# Nanobody design against an Hsp20/alpha crystallin family protein

The target is an Hsp20/alpha crystallin family protein from Bryobacterales.

Target sequence: MQEKPKQLLVLFAAAPARQEVHWRPPVDVYRTPDGWLLKFELAGVRLEDISIHRQGGRVTVSGVRRDWVLEEGYHHHLMEIAYSRFERTVELPWDPGDVNIGVEYRDGILLIRLSEMRIRG

Starting nanobody: QVQLVESGGGLVQPGGSLRLSCAASGFSISGYSIGWYRQAPGKQRELVARFFPEIGALYADSVKGRFTISGDNAKNTVYLQMNSLKPEDTAVYYCNARRNPVGLNTNAPSYWGQGTQVTVSS

Backbone model:
């Protein structure tokens, strides 16, 4: 009885009185047959620098992307890649409740899969 | 008094298994992400796995498929099941609790255990 939401609201959660957020990772959100799949693009972020927090239907991914290439004496000609502190919050249209959650980080892609457990009770 | 105490280390042959425990006191692990790190002699401490409440765990590539982190909130304890151990897994293993959520505007407090030695040798 899962209805596709007519509007998927992806809210940028303002960080109230928190550290500066320097960039916001792109995210794709899929409605799957048994739940949700969140796909965050975190290229260049080390595993140890990833933090994930969930509160109901709200999932926040945060951390830092370190620029290991920069050396003294480089002149900045074109600079498009954002570094340092990031944060992205996804608010699902509803709280999925009790779910099985799988997490994987590979090739700079963080996957968070929420699958409905559905215990007949 | 905040404390993390690791246990379960030891000497094991290659291919063997060990289960490490990280028992927390003075705080609830449900408010923290809990990580296992390891440090071999002459090397930098490295993250092995981290458990995020209400989410699950991330693993370093070197241990994926062999190590599993799990938690027991009732016992305020986190475990690291280590299977198919290799000589390169030899290290002191440390438990780390990092405040969750991380988005606070200061360096969140983190706590470290004193470590437990794991030795994988013939």
């Amino acid at each position: 009885m899962q209805e596709k939401p007519k509007q998927l609201l992806v809210l940028f959660a303002a960080a109230p009185a928190r550290q500066e957020v320097h960039w916001r990772p792109p995210v794709d959100v899929y409605r799957t047959p048994d739940g949700w799949l969140l796909k965050f693009e975190l290229a260049g972020v080390r595993l140890e620098d990833i933090s994930i927090h969930r509160q109901g239907g709200r999932v926040t991914v945060s951390g830092v992307r370190r620029d290991w290439v920069l050396e003294e004496g480089y002149h900045h000609h074109l600079m498009e890649i954002a570094y340092s502190r990031f944060e992205r919050t996804v608010e699902l249209p509803w709280d999925p409740g009790d779910v099985n959650i799988g997490v994987e980080y590979r090739d700079g892609i963080l996957l968070i899969r929420l699958s409905e457990m559905r215990i007949r009770g | 008094q905040v404390q993390l105490v690791e246990s379960g280390g030891g000497l094991v042959q290659p291919g063997g298994s060990l289960r490490l425990s990280c028992a927390a006191s003075g705080f609830s692990i449900s408010g923290y992400s809990i990580g296992w790190y390891r440090q071999a002699p002459g090397k930098q401490r490295e993250l092995v796995a981290r458990f995020f409440p209400e989410i699950g765990a991330l693993y370093a590539d070197s241990v994926k498929g062999r190590f599993t982190i799990s938690g027991d909130n009732a016992k305020n304890t986190v475990y690291l099941q280590m299977n198919s151990l290799k000589p390169e897994d030899t290290a002191v293993y440390y438990c780390n609790a990092r405040r969750n959520p991380v988005g606070l505007n200061t360096n969140a407090p983190s706590y470290w255990g004193q470590g437990t030695q794991v030795t994988v040798s013939s």

Every structure and binding outcome here is a computational prediction, not a measurement.

## Step 1

Problem: The starting nanobody is the current lead. Its F52, in CDR2, rests against target I50, S51 and I52, while G103, in CDR3, grazes target R18 and R85. What do the binder substitutions F52I and G103W do?

Solution: Predicted affinity falls sharply, and the lead stays. No reliable binding pose emerges, so the cause could be the lost ring, the bulky tryptophan or both.

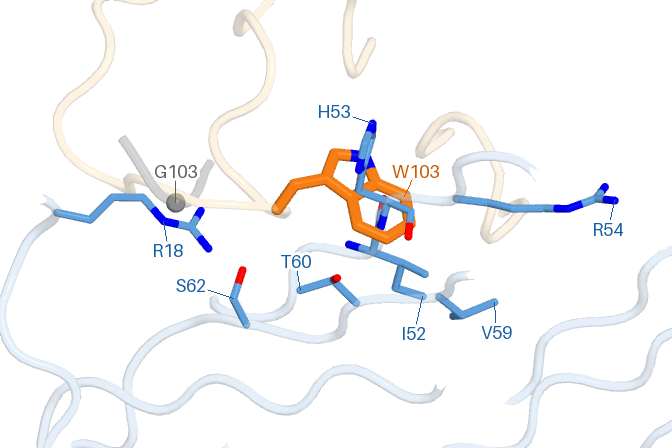
G103W overlaid on the lead's pose near target R18, H53 and S62, with the old side chain gray, the new one orange and target residues blue. The close-ups each come from a single predicted structure, whose polar contacts are dashed; some don't hold up in repeat predictions, and the text doesn't count them.

## Step 2

Problem: Binder L58, in CDR2, nestles among target L47, I50, V103, E104 and L110, and binder F52 covers target I50 to I52. How do F52S and L58N fare?

Solution: The pair is dropped after a steep fall in predicted affinity. The binder cannot be placed with confidence, plausibly because polar side chains suit this largely hydrophobic patch poorly.

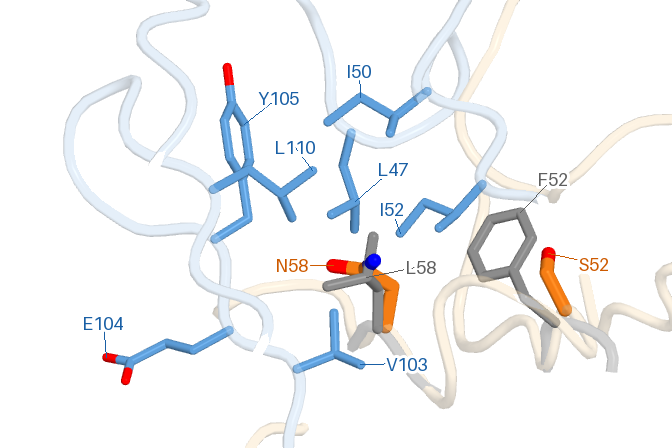
L58N and F52S on the lead's pose, with target L47, I50, I52 and V103.

## Step 3

Problem: L58V shortens the leucine in that same patch, and T106V replaces a CDR3 threonine that brushes target Q19. What follows?

Solution: Predicted affinity falls a long way, so neither is kept. Binder V58 reaches only target L47 and V103. Binder V106 meets target R85, and binder N100 gains a hydrogen bond to the target I52 backbone, but these gains apparently cannot offset the thinner packing.

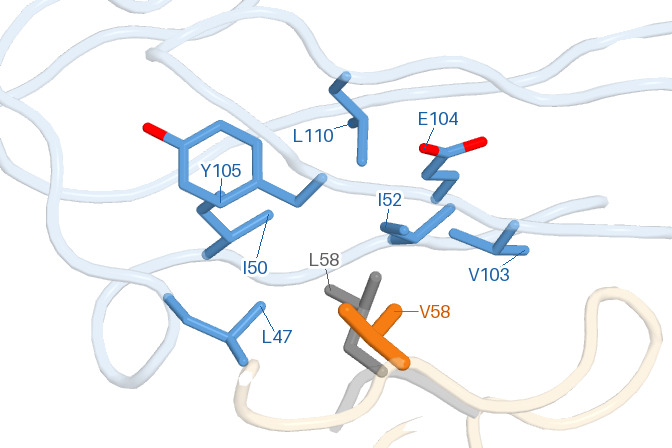
L58V among target L47, I50, V103 and L110.

## Step 4

Problem: Binder G56 and A57 skim target V103, and binder G103 lies at the edge of target R18 and R85. What happens with G56A, A57W and G103N?

Solution: The lead stands, as predicted affinity falls heavily. There is no trustworthy pose to inspect. All three substitutions add bulk, and two remove flexible glycines, which may disturb the loops.

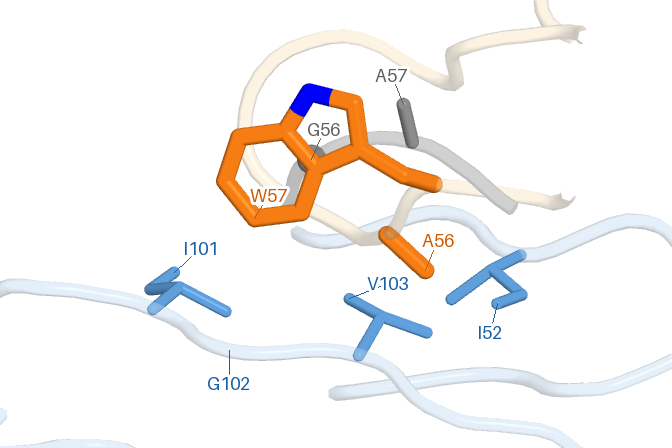
A57W and G56A on the lead's pose, near target I52, I101 and V103.

## Step 5

Problem: Binder R98, in CDR3, hydrogen-bonds to target S51 and the backbone of target E48 and I50. What comes of R98F together with G103Q, at the glycine grazing target R18 and R85?

Solution: A large fall in predicted affinity rules out the pair. The pose is uncertain, but a phenylalanine side chain cannot donate arginine's hydrogen bonds, a likely cost.

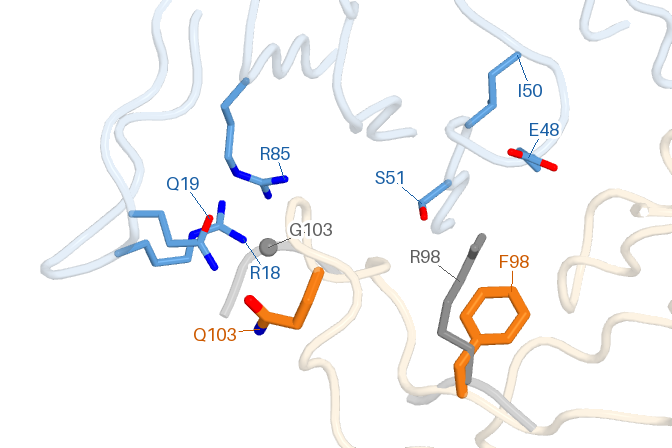
G103Q and R98F on the lead's pose, with target E48, I50, S51 and R85.

## Step 6

Problem: Binder I55 leans on target I52 and R54. Binder A57 lightly touches target V103, as binder N100 does target I52 and H53. What do I55F, A57Y and N100T bring?

Solution: Predicted affinity falls steeply, leaving the lead unchanged. No dependable complex is modelled. Two new aromatic rings may crowd CDR2, though the threonine could also contribute.

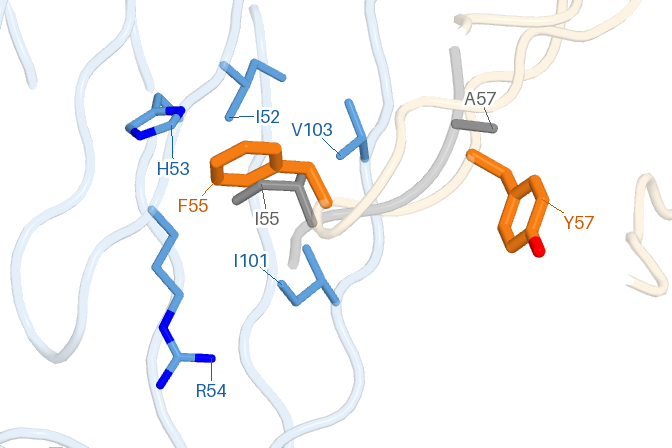
I55F and A57Y beside target I52, R54 and V103.

## Step 7

Problem: F52H changes the ring lying on target I50 to I52, and L58F enlarges the residue contacting target L47, I50 and V103. How does the design respond?

Solution: It is set aside, with predicted affinity falling far below the lead's. Its placement is unresolved. Histidine may be too polar here, or phenylalanine too large for the leucine's space.

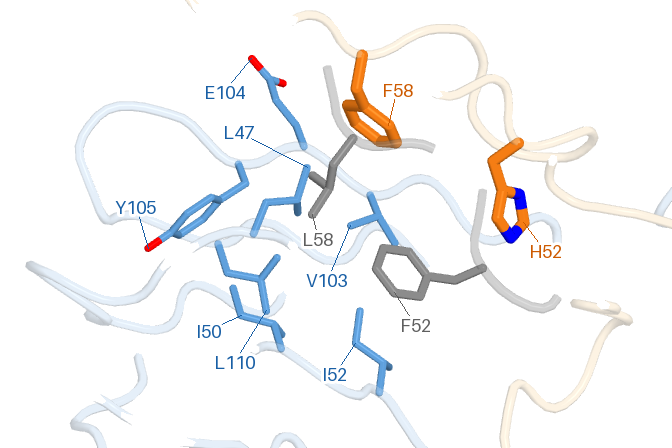
L58F and F52H with target L47, I50, I52 and V103.

## Step 8

Problem: Binder F52 covers target I50 to I52, binder G56 skims target V103, and binder R98 bonds to target E48, I50 and S51. What is the effect of F52L, G56T and R98K?

Solution: Predicted affinity falls greatly, and none carries forward. No convincing pose remains. Leucine stays hydrophobic and lysine stays positive, so exact shape may matter, unless losing the glycine is responsible.

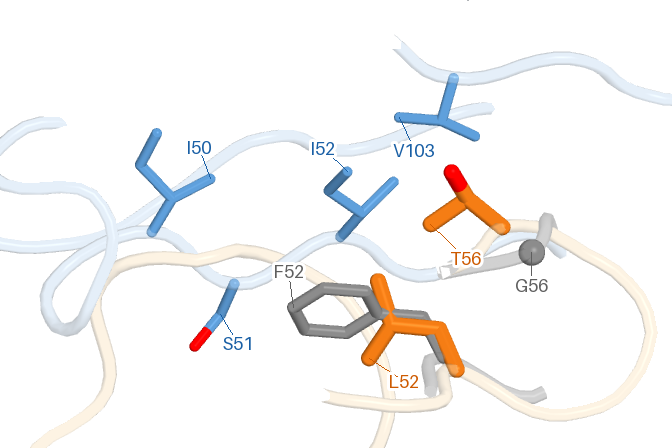
F52L and G56T on the lead's pose, near target I50, S51, I52 and V103.

## Step 9

Problem: L58E alters the contact with target L47, I50 and V103, while R98L replaces the arginine bonded to target E48, I50 and S51. Which way does the prediction move?

Solution: The lead holds, because predicted affinity falls sharply. The variant has no reliable pose. Burying a carboxylate and removing hydrogen-bond donors are both probably costly.

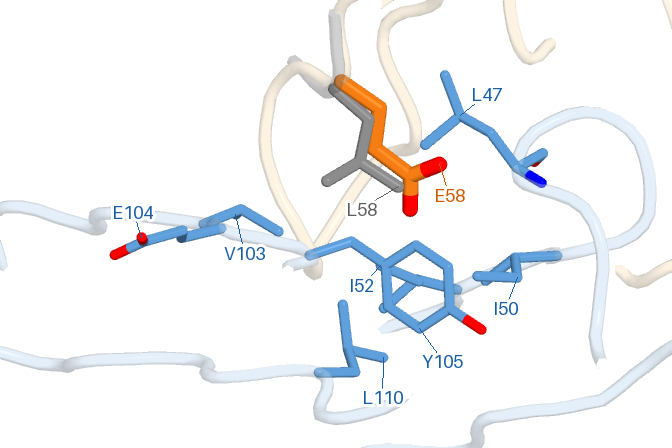
L58E on the lead's pose, among target L47, I50, V103 and L110.

## Step 10

Problem: Binder P101 sits against target H53, while binder G56 and T106 brush target V103 and Q19, respectively. What results from G56P, P101K and T106R?

Solution: All three are discarded on a large fall in predicted affinity. No clear binding geometry emerges. Adding one proline and removing another might reshape both loops.

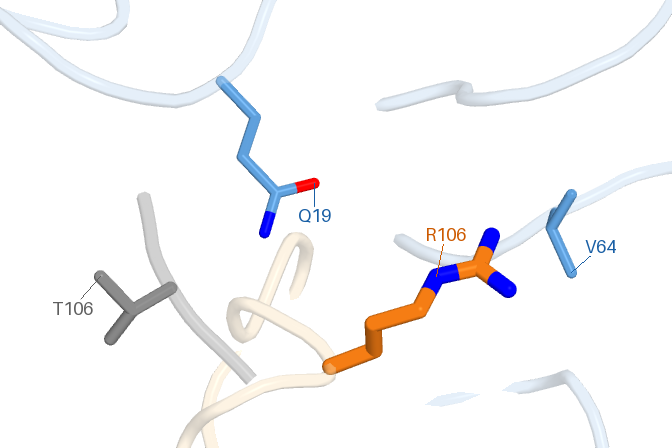
T106R on the lead's pose, near target Q19 and V64.

## Step 11

Problem: Binder F52 contacts target I50 to I52, binder P101 meets target H53, and binder V102 meets target S51. How do F52M, P101S and V102N perform?

Solution: Predicted affinity falls markedly, so the lead is retained. The pose is doubtful, perhaps because flexible or polar replacements fit less snugly along this target strand.

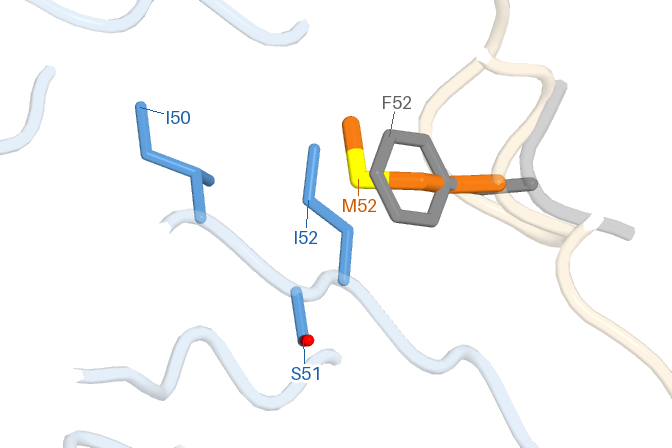
F52M on the lead's pose, beside target I50, S51 and I52.

## Step 12

Problem: Binder G56 just reaches target V103, and binder L104 just reaches target R18 and Q19. What do G56D and L104T do?

Solution: The fall in predicted affinity is large, and both are rejected. No firm pose results, and such faint original contacts do not explain why. Every variant replacing G56 has fared badly, hinting that the loop needs glycine there.

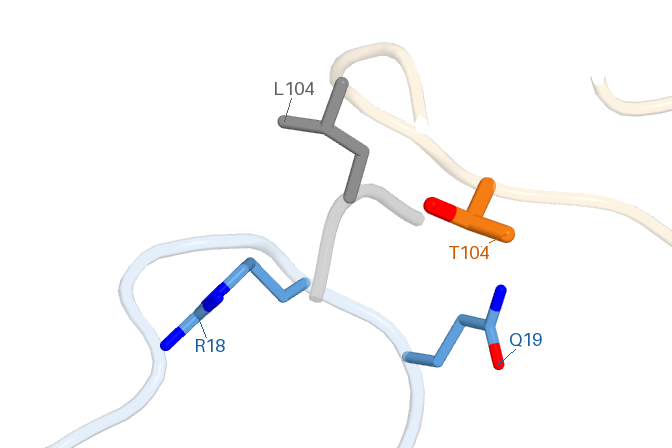
L104T on the lead's pose, near target R18 and Q19.

## Step 13

Problem: R98S shortens the side chain bonded to target E48, I50 and S51, and N100A trims one grazing target I52 and H53. What is the outcome?

Solution: Predicted affinity falls steeply, and the lead stays. Binder S98 has no stable target contact, while binder A100 meets target H53. The pose shifts, separating binder L58 from target L110 and binder P101 from target H53, and breaking binder K64's hydrogen bond to the target Y105 backbone. This suggests that the arginine anchors the wider interface.

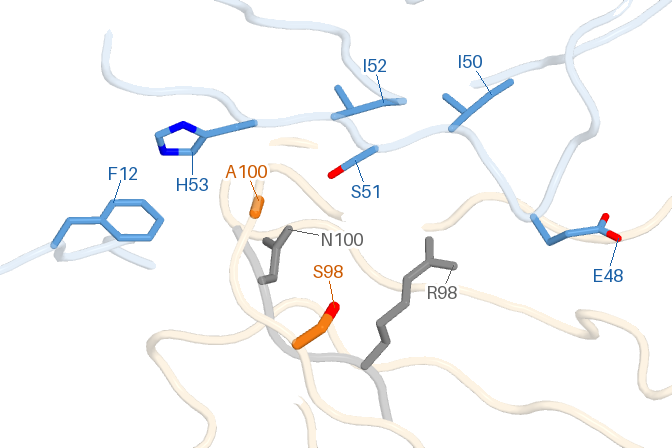
R98S and N100A with target E48, I50, S51 and H53.

## Step 14

Problem: Binder I55 presses against target I52 and R54, and binder N105 brushes target A17. What happens with I55V and N105D?

Solution: Predicted affinity rises, and this variant becomes the current lead. Binder V55 keeps both contacts, while binder D105 has no persistent partner. Binder N100 gains a hydrogen bond to the target I52 backbone, although binder L58 loses target L110. The smaller valine may let the loops settle against the strand, but neither substitution is tested alone.

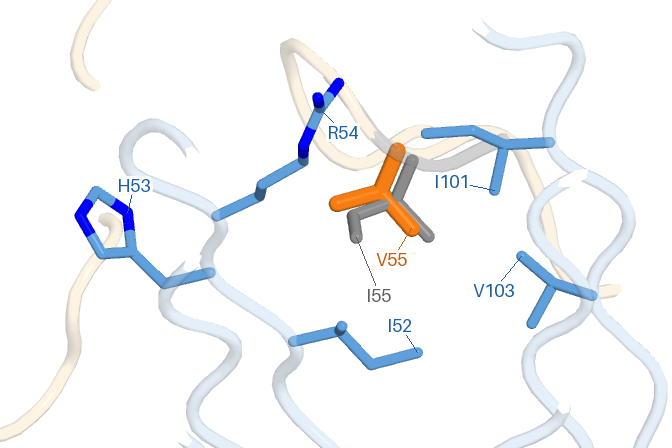
I55V beside target I52, H53 and R54.

## Step 15

Problem: Binder V55 rests on target I52 and R54. Binder G103 grazes target R18 and R85, and binder L104 grazes target R18. How do V55A, G103P and L104I fare?

Solution: With a rise in predicted affinity, all three join D105 in the current lead. Binder A55 contacts target I52 and H53, while binder P103 and I104 make no lasting contact. Binder E54 gains a salt bridge to target R54, and binder L58 loses target E104. Alanine may make room for the charge pair, and proline may stiffen CDR3, but their contributions cannot be separated.

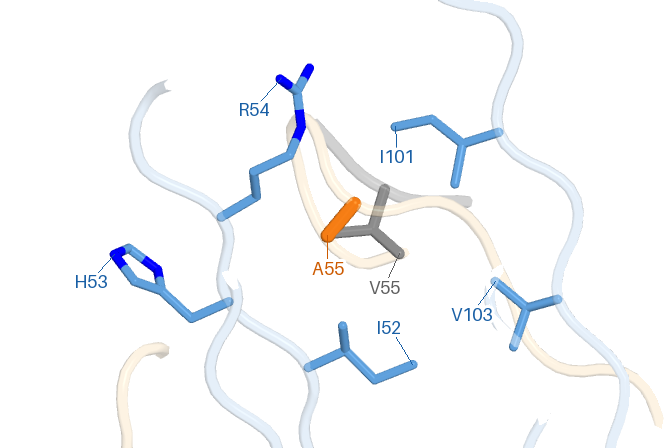
V55A beside target I52, H53 and R54.

## Step 16

Problem: Binder N100 now hydrogen-bonds to the target I52 backbone, and binder V102 skims target S51, S62 and R85. What follows from N100K and V102P?

Solution: Predicted affinity falls heavily, so neither is adopted. Binder K100 lies against target H53, and binder P102 has no steady partner. The binder shifts, losing its E54 salt bridge and its P101 contact with target H53. The missing asparagine bond or a proline-imposed bend could be responsible.

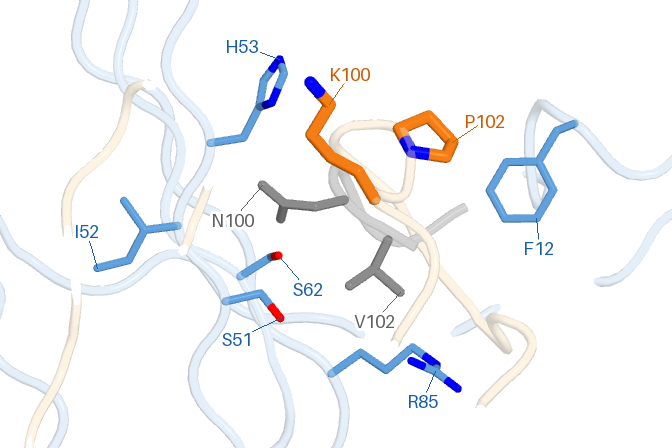
N100K and V102P with target S51, I52, H53 and R85.

## Step 17

Problem: Binder F52 now covers target S51 and I52, while binder I104 has no consistent contact. What do F52R and I104Y bring?

Solution: They bring a sharp fall in predicted affinity and are left behind. No credible pose is found. A charge beside target I52 is probably unfavorable, though the tyrosine may share the blame.

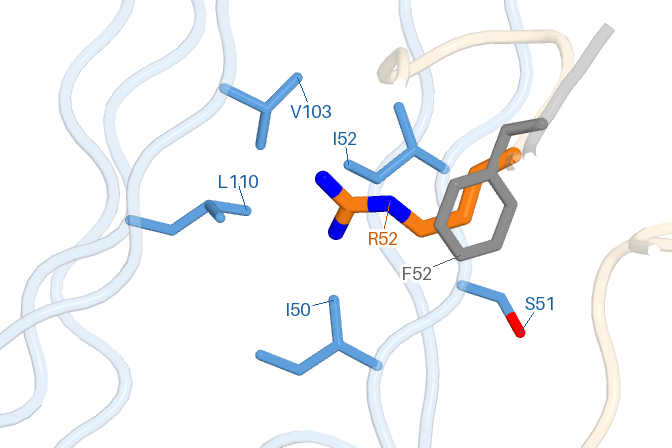
F52R on the lead's pose, near target I50, S51 and I52.

## Step 18

Problem: Binder F52 lies on target S51 and I52, binder L58 on target L47, I50 and V103, and binder P101 on target H53. What results from F52G, L58F and P101H?

Solution: Predicted affinity falls far, and the lead is unchanged. The complex cannot be modelled reliably, possibly because three packing contacts are disrupted at once.

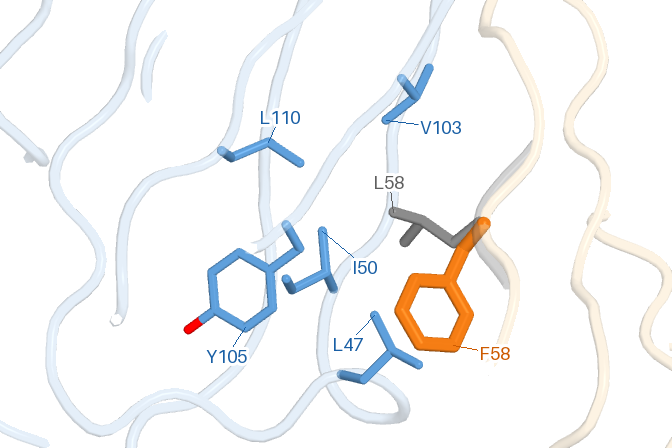
L58F on the lead's pose, among target L47, I50 and V103.

## What this target wants from a binder

The best design comes from step 15. It carries I55A, G103P, L104I and N105D, and its predicted affinity is far above the start's, with a confidently modelled interface.

Final nanobody: QVQLVESGGGLVQPGGSLRLSCAASGFSISGYSIGWYRQAPGKQRELVARFFPEAGALYADSVKGRFTISGDNAKNTVYLQMNSLKPEDTAVYYCNARRNPVPIDTNAPSYWGQGTQVTVSS

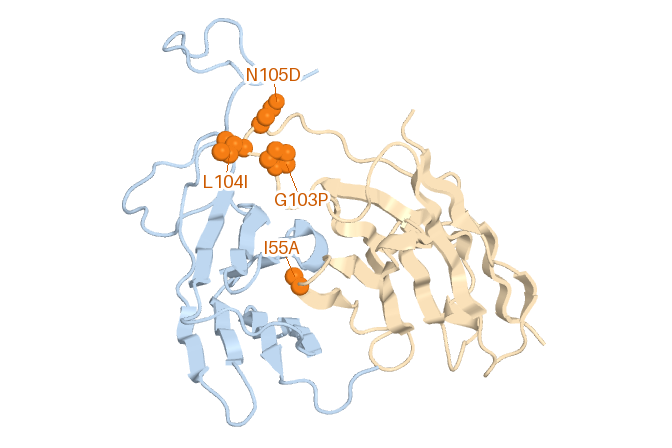
The whole final complex, with the target pale blue, the binder pale orange and side chains that differ from the start as orange spheres.

The predictions favor a binder that follows the target strand from I50 to R54 and covers the neighboring hydrophobic patch. Because substitutions always come in groups, the preferences at single positions are inferences.

For packing, they favor binder F52 on target S51 and I52, binder L58 on target L47, I50 and V103, and binder P101 on target H53. The binder's framework L47 also meets target L47 and E48, and its T106 meets target R85.

For polar contacts, they favor binder R98 bonding to target S51 and the backbone of target E48 and I50, binder N100 bonding to the target I52 backbone, and binder E54 pairing with target R54. A small nonpolar side chain appears to suit binder position 55, and binder positions 103 to 105 accept some changes without needing a steady target contact.

The predictions disfavor designs that replace binder F52, G56, L58, R98, N100, P101 or V102, or that put aromatic bulk at binder positions 55 and 57.